Side-chain swaps in a minibinder against a DNA starvation/stationary phase protection protein

Target, from Pseudomonadota (possibly one domain of the protein): MMSQKVVENLKNVLADSYALYLKTQNYHWNVKGPHFNSLHLLFEGQYQDLAASIDEIAELIRALGEIAPGTWKEYEALTVIKDGDATLSADEMVKDLAEDQEKIVKNSLQKTLDAAEEIGDDVVVDAMVGRMTVHRKNKWMLNSSIA

Starting binder: SDEEELDDKIYRRYQQHAKDVEELMKMMEKFLKEIFKKHKENGDDDDEKFEKILKNFKEEFKAVMELLARIRKYLEKLAKRKKKRKKKKKKKKN

Co-folded model of the target and the binder:
């Protein structure tokens, strides 16, 4: 079907978003140092946004007629986001998360956007552009926090 | 019609996406101005750090500009589709 490419890429977006959600939340719990308060709040805002986006992405998959993946095994197999390391310094956590913003944009988001544009799925195009904008801002905020 | 309402909703959402990206670009430009000012005030104390910040800014700004260009291109496609629907409606009335 023409929409199958869109759906398969949305499943990758969901897996990446969930992996990054968990990783960002874990760094929120474990970050230390002189910038703790600002990083604690920054990470919190970013994972809360991811939590909201996860629901939206899963609903797009369901609207296209497919079961949304929902197990750790499925997510581990799909995601390009690597597990966090809570023993990292605050600067290393920030750099790690900033690289992940780039990964999700250039991988699953870009591929989904391209596929949705090809078939004229305006709803998915809108959702992907919105996510790309957020992740670009997230990367800039993270990189700016360690200048 | 339902198609017109959806097209108008999507178009407005894309206009908002463009505004959000433009605002991000403004925030990035303000940050760069502050970094230049601090570097100038400190002399050439940490040229290596400054050059790394500039390199990262250039890469990030280019990526954000490309996103804006893509949004604007899609707005153009939506405007053309709306124009086509108006022509079709005119033919059906006749």
């Amino acid at each position: 079907m023409m929409s199958q490419k869109v759906v398969e890429n949305l499943k990758n977006v969901l897996a990446d978003s969930y992996a990054l959600y968990l990783k960002t939340q874990n760094y929120h719990w474990n970050v230390k140092g002189p910038h703790f308060n600002s990083l604690h709040l920054l990470f919190e805002g970013q994972y809360q946004d991811l939590a909201a986006s996860i629901d939206e992405i899963a609903e797009l998959i369901r609207a296209l007629g497919e079961i949304a993946p929902g197990t750790w095994k499925e997510y581990e197999a799909l995601t390009v986001i690597k597990d966090g390391d809570a023993t990292l310094s605050a600067d290393e956590m920030v750099k790690d998360l900033a690289e992940d913003q780039e990964k999700i944009v250039k991988n699953s988001l870009q591929k989904t956007l391209d596929a949705a544009e090809e078939i004229g799925d305006d709803v998915v195009v809108d959702a992907m552009v919105g996510r790309m904008t957020v992740h670009r801002k997230n990367k800039w905020m993270l990189n700016s926090s360690i200048a | 019609s339902d198609e017109e309402e959806l097209d108008d909703k999507i178009y407005r959402r894309y206009q908002q996406h463009a505004k959000d990206v433009e605002e991000l670009m403004k925030m990035m430009e303000k940050f760069l101005k502050e970094i230049f000012k601090k570097h100038k005030e400190n002399g050439d104390d940490d040229d290596e750090k400054f050059e790394k910040i500039l390199k990262n800014f250039k890469e990030e700004f280019k990526a954000v500009m490309e996103l804006l260009a893509r949004i604007r291109k899609y707005l153009e496609k939506l405007a053309k589709r709306k124009k086509k629907r108006k022509k079709k409606k005119k033919k059906k009335k006749n």

The site is a mostly helical surface of the target, with an acidic end (Asp114, Glu117, Asp122, Asp126), a largely nonpolar middle (Val125, Val129, Met132, Thr133), and basic residues (Arg136, Lys137, Lys139) leading to Trp140 and Asn143. Two helices of the 94-residue binder lie across it, the first supplying contacts from positions 7 to 31 and the second from about 50 to 81. All swaps are in the binder, and residues numbered above 100 are the target's.

The structures and binding effects below are a model's plausible estimates, and none has been measured. Each variant is built from and compared with the template, the best design so far, which is initially the starting binder.

With M28L, E60W and R81N, the binder is predicted to hold the target far less firmly. In the template, Met28 rests on target Trp140, Glu60 lies against Lys139 and hydrogen-bonds to Asn143, and Arg81 pairs with Asp122. The variant has no reliable placement, so the effect of removing two charges can only be guessed.

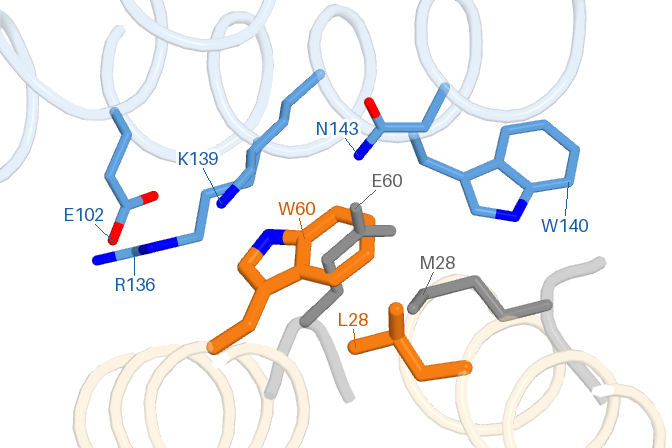
E60W and M28L near target Lys139, Trp140 and Asn143, with old side chains gray, new ones orange and target residues blue. These views use one predicted model apiece and draw its polar contacts as dashes; the text counts only contacts that most of the models share.

Together, H17Y, M27I, L67K and R81A sharply decrease the binder's predicted affinity. The model cannot settle on a complex. His17 normally hydrogen-bonds to target Asp126, and Leu67 covers Met132 and Thr133, where a lysine's charge may be poorly accommodated.

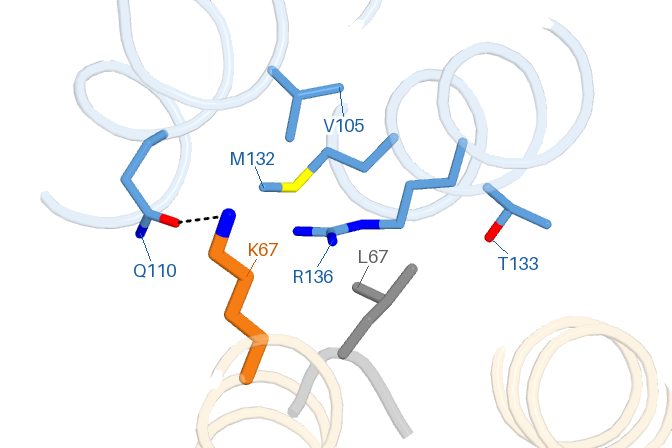
L67K near target Met132, Thr133 and Arg136.

The I10Y, N56Q, A63G variant is expected to bind more strongly and becomes the template. Ile10 touches only target Asp122, whereas the broader Tyr10 also covers Val123 and Asp126. Gln56, one carbon longer than asparagine, reaches Asn143 and hydrogen-bonds to it, while Gly63 largely withdraws from Arg136. The added contacts on both helices plausibly outweigh that loss.

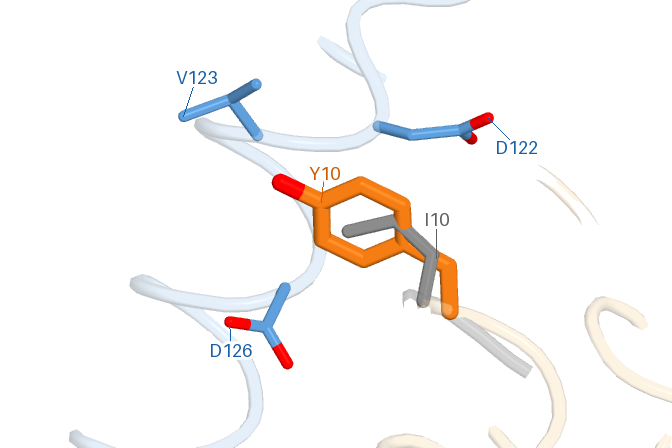
I10Y beside target Asp122, Val123 and Asp126.

With V21R, E60R and I71L, the modelled hold is far weaker, and no dependable pose emerges. Val21 and Ile71 ordinarily sit on target Thr133 and Val129. Arginine may be too long for the first of these spots, and at position 60 it would bring a positive charge toward Lys139.

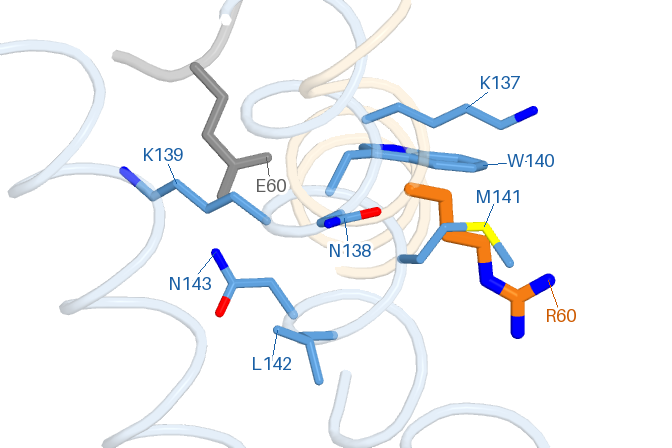
E60R, overlaid on the template's pose, near target Lys139, Trp140 and Asn143.

The Y14F, Q56Y, I71Y and Y74W swaps greatly reduce predicted affinity. Phe14 lacks the tyrosine's hydrogen bond to the backbone of target Asp122, Trp74 loses the one to Glu117, and Tyr56 keeps contact with Asn143. Tyr71 adds bonds to Val129 and Thr133, yet binder Glu60 loses its bond to Asn143 and Val64 leaves Arg136. Three enlarged side chains may prop the second helix away from the surface.

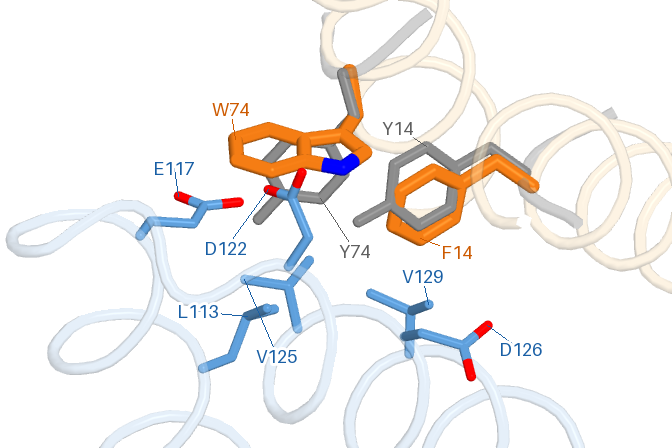
Y74W and Y14F among target Glu117, Asp122, Val125 and Asp126.

The V21F, E60K, R70I, K77A variant is computed to bind far more weakly than the template. Its position on the target is uncertain. Arg70 can no longer supply salt bridges to target Asp114 and Glu117, and position 60 again turns positive near Lys139, so poorer charge matching is a reasonable suspect.

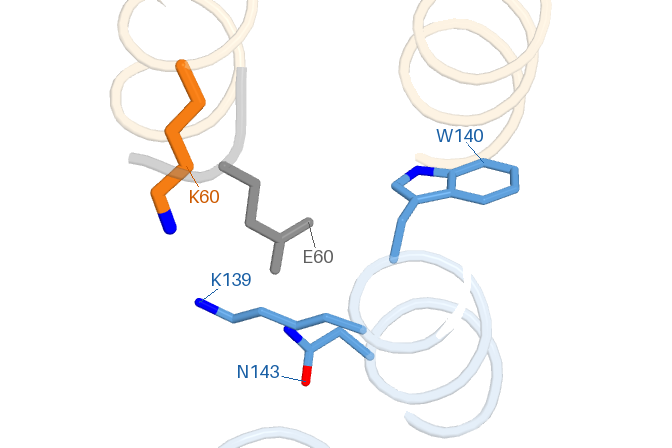
E60K, overlaid on the template's pose, near target Lys139, Trp140 and Asn143.

With D7N, R13K and F31E, the binder is predicted to grip much less firmly. Asn7 removes a like-charge approach to target Asp122, and Lys13 preserves the salt bridge to Asp126, both apparently harmless. Phe31, however, spans Trp140, Ser144 and Ala147, while Glu31 reaches only Trp140. Its new hydrogen bond there seems a poor exchange for the ring, and binder Gln56 also leaves Asn143.

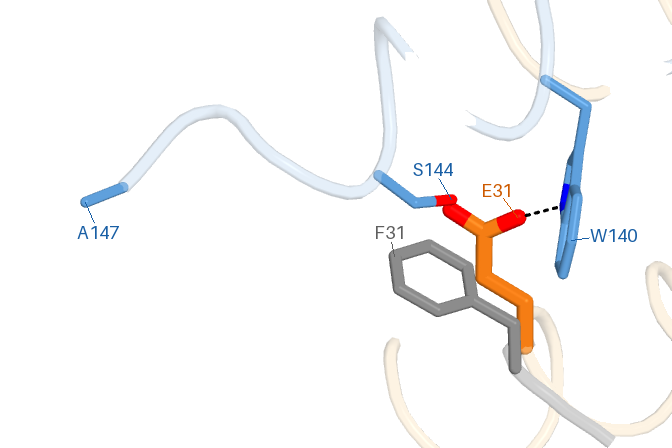
F31E facing target Trp140, Ser144 and Ala147.

Introducing R13E, F31G and L67I lowers the expected affinity considerably. Glu13 replaces the salt bridge to target Asp126 with repulsion between two acids. Gly31, having no side chain, scarcely meets Trp140, and Ile67 trades Thr133 for Arg136 while staying on Met132. Any of these could contribute.

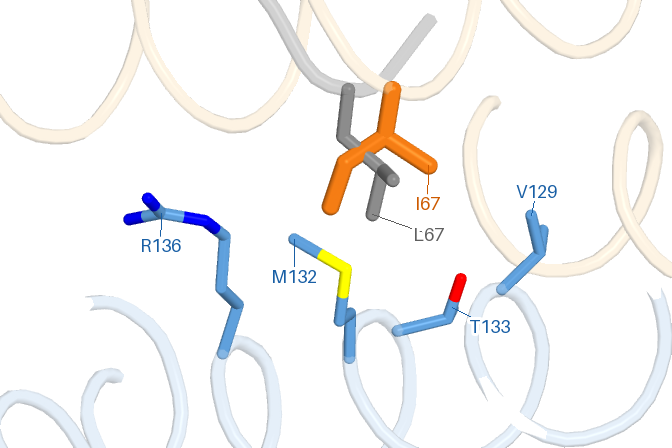
L67I near target Met132, Thr133 and Arg136.

The D7F, M28V, E60Q, Y74K variant binds much more weakly in the prediction, with no trustworthy pose. Valine offers less reach toward target Trp140 than methionine, and lysine replaces a ring lying on Leu113, Glu117 and Val125. Every variant so far that removes the acid at position 60 lacks a clear pose, although each carries other swaps.

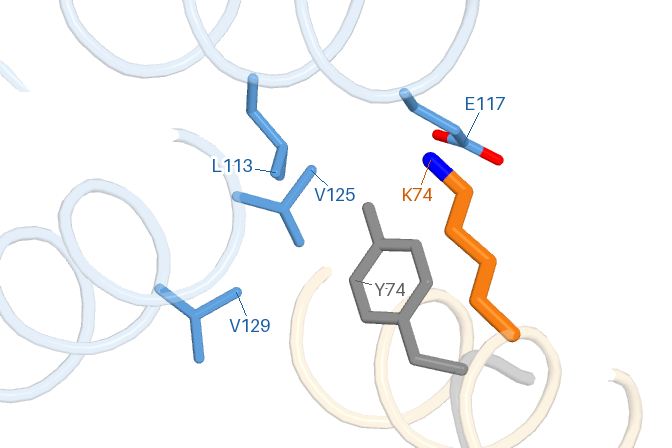
Y74K, overlaid on the template's pose, near target Leu113, Glu117 and Val125.

With Y10G, F31W, K49N and K73M, the predicted hold is weaker. Gly10 gives up the tyrosine's contacts with target Asp122, Val123 and Asp126, the likeliest cost. Trp31 covers the same three residues as phenylalanine, and positions 49 and 73 have little or no contact either way.

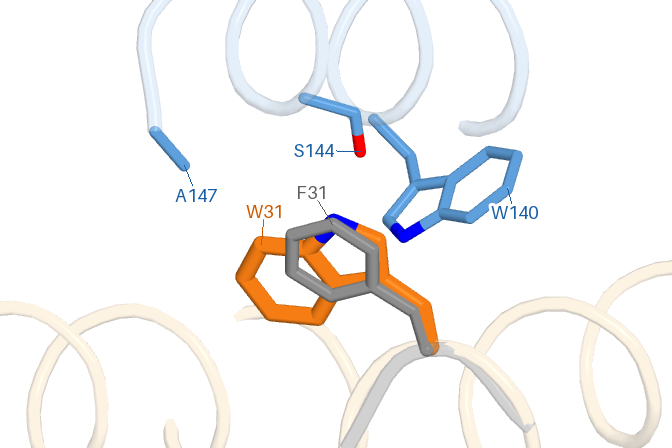
F31W against target Trp140, Ser144 and Ala147.

The V21T, R70H, I71T and Y74F swaps decrease the computed affinity. The threonines at 21 and 71 only graze target Thr133 and Val129, which the nonpolar originals pack against. His70 hydrogen-bonds to Glu117 but forms neither of arginine's salt bridges, and Phe74 loses Leu113 and Glu117. Both packing and charge pairing appear to suffer.

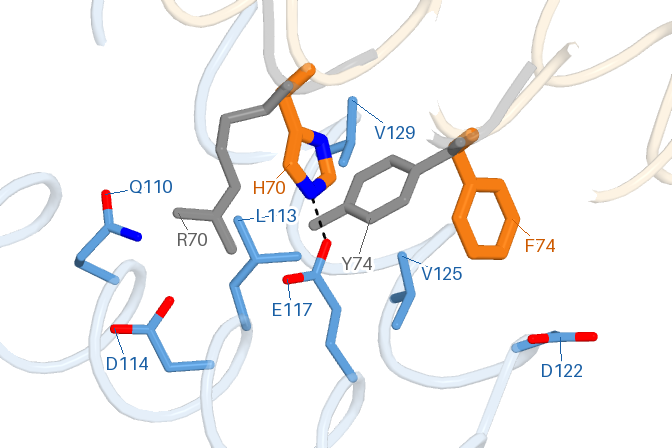
R70H and Y74F near target Leu113, Asp114, Glu117 and Val125.

The D7S, F31L, R70K variant is expected to bind far less strongly. Ser7 makes no lasting contact, Leu31 keeps target Trp140 but misses Ser144 and Ala147, and Lys70 pairs with Glu117 alone. Binder Gln56 also loses Asn143. These conservative-looking swaps suggest that shape matters: arginine's broad charged tip can serve two acids, and a ring covers more surface than leucine.

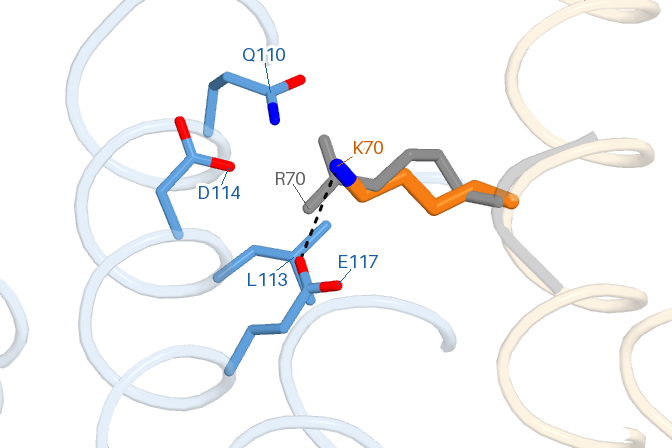
R70K near target Leu113, Asp114 and Glu117.

With R13K, D20S and V64D, the binder is predicted to hold about as firmly as the template, which is retained. Lys13 maintains the bridge to target Asp126, and position 20 remains marginal. Asp64 exchanges valine's packing on Arg136 for a salt bridge, while binder Glu60 gains a bridge to Lys139 and loses its bond to Asn143. The trades seem to cancel.

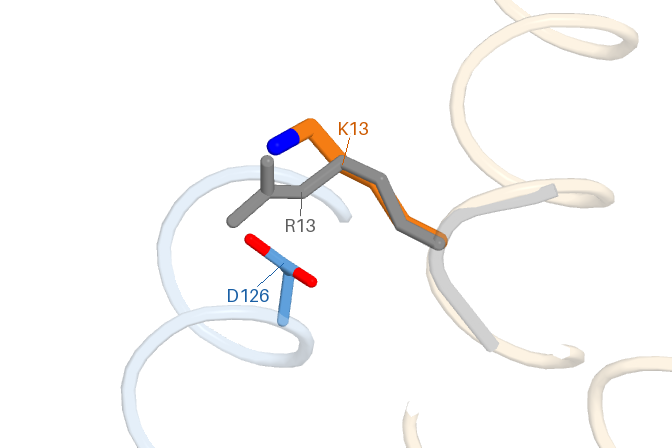
R13K beside target Asp126.

Combining M27I, G63E, R70N and R81N reduces the modelled affinity. Glu63 gains salt bridges to target Lys106 and Arg136, but also approaches the like charge of Glu102. Asn70 and Asn81 make no stable contact, and Ile27 nearly leaves Trp140. The new pairs apparently cannot offset these losses, notably the two bridges of Arg70.

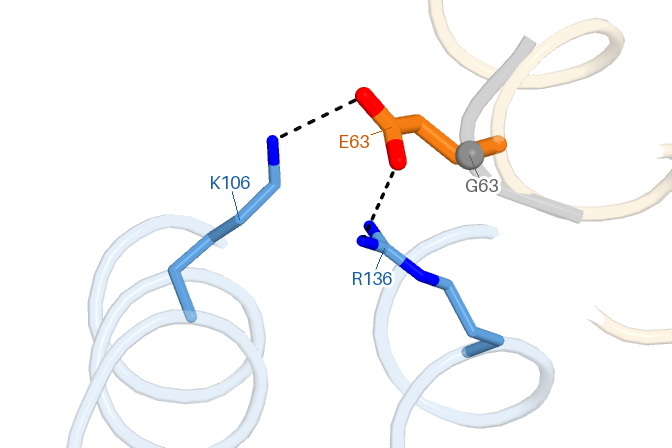
G63E near target Lys106 and Arg136.

The Y14F, M27E, F31W, Y74L variant is predicted to bind more strongly and becomes the template. Glu27 stays against target Trp140, as methionine does, and adds a salt bridge to Lys137. Trp31 covers Trp140, Ser144 and Ala147 with a larger ring. Phe14 and Leu74 shed the tyrosines' hydrogen bonds but remain on Val125, and binder Glu60 gains packing on Trp140 and Asn143. Y14F and F31W also occur in variants predicted to be weaker, so the gain can be credited only to the combination.

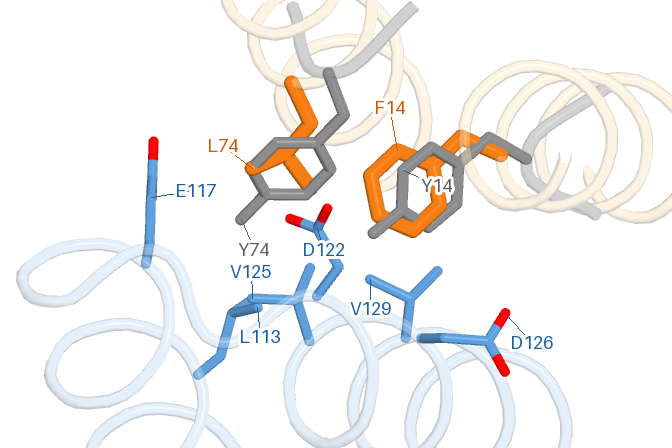
Y74L and Y14F around target Glu117, Val125 and Asp126.

With D7R, F14N, L24W and I71Y, the expected hold is far looser. Arg7 finds no steady partner, and Asn14 hydrogen-bonds to target Asp126 but abandons Val125. Trp24 adds contact with Arg136, and Tyr71 bonds to Thr133. The binder shifts, pulling Tyr10 off Asp122 and Val123, perhaps because the bulkier residues do not fit the original arrangement.

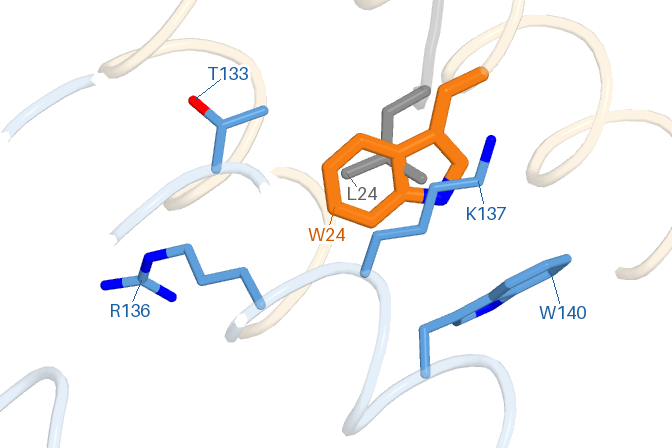
L24W among target Arg136, Lys137 and Trp140.

The I53K, L67Q and R81L swaps cause a large drop in predicted affinity. Lys53 loses isoleucine's contact with target Ala147, and Leu81 cannot replace the salt bridge to Asp122. Gln67 hydrogen-bonds to Thr133 and Arg136, but the binder moves and Tyr10 leaves Asp122 and Asp126. Again, new hydrogen bonds do not seem to compensate for disturbed packing.

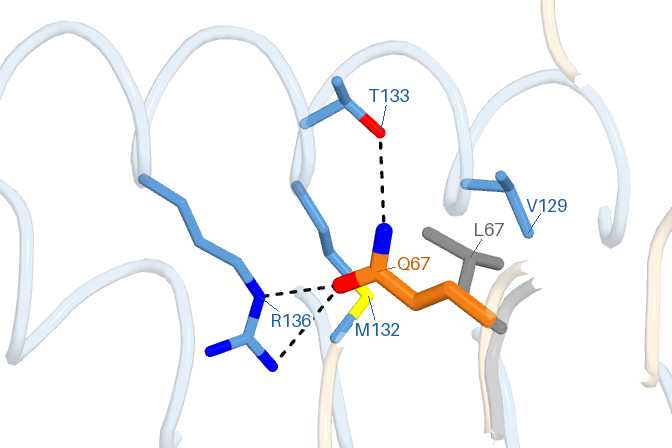
L67Q near target Met132, Thr133 and Arg136, with the template overlaid on the variant's pose.

The E60D, E66I, L67K, R70K variant is computed to bind far less strongly. Asp60 pairs with target Lys139 but, being shorter, loses Trp140 and Asn143, suggesting that reach matters as well as charge. Lys67 keeps Met132 without Thr133, Lys70 again misses Asp114, and position 66 stays off the interface.

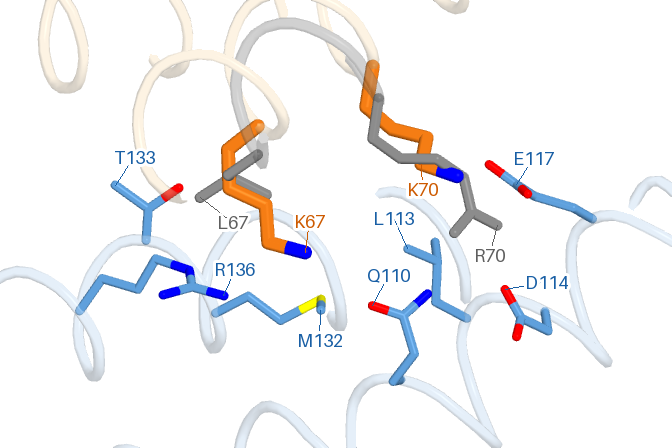
L67K and R70K near target Asp114, Glu117, Met132 and Thr133.

The best design carries I10Y, Y14F, M27E, F31W, N56Q, A63G and Y74L. It is predicted to bind far more strongly than the starting binder, with a confidently modelled interface.

Final binder: SDEEELDDKYYRRFQQHAKDVEELMKEMEKWLKEIFKKHKENGDDDDEKFEKILKQFKEEFKGVMELLARIRKLLEKLAKRKKKRKKKKKKKKN

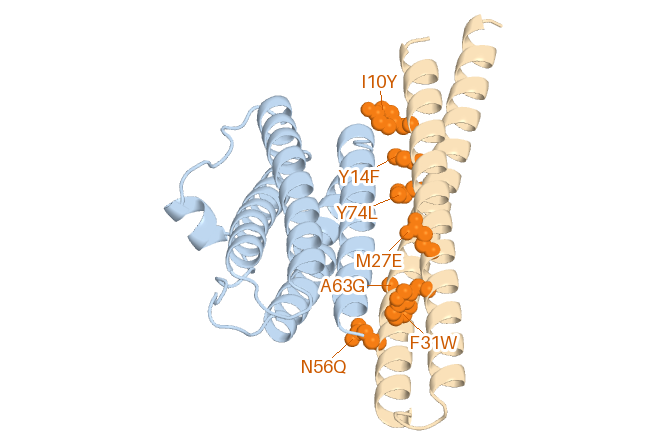
The final complex, with the target pale blue, the binder pale orange and side chains that differ from the start as orange spheres.

The predictions favor a binder that matches charge at both ends of the site and packs closely between them, though no swap was tested alone. At the acidic end, they favor arginine at binder position 70 for target Asp114 and Glu117, arginine or lysine at 13 for Asp126, and a broad tyrosine at 10. His17 and Arg81 retain their links to Asp126 and Asp122. In the middle, Phe14, Val21, Leu67, Ile71 and Leu74 provide nonpolar cover for Val125, Val129, Met132 and Thr133. Around target Trp140, the preferred set is an aromatic ring at 31, Leu24 and Met28 alongside it, glutamate at 27 for Lys137, and a full-length glutamate at 60 for Lys139 and Asn143, with Gln56 nearby.

The predictions disfavor replacing Glu60 or Arg70, even with the same charge, removing the ring at 10 or 31, or placing an acid opposite target Asp126. They also argue against polar or much bulkier side chains at 21, 67 and 71, even where these add hydrogen bonds.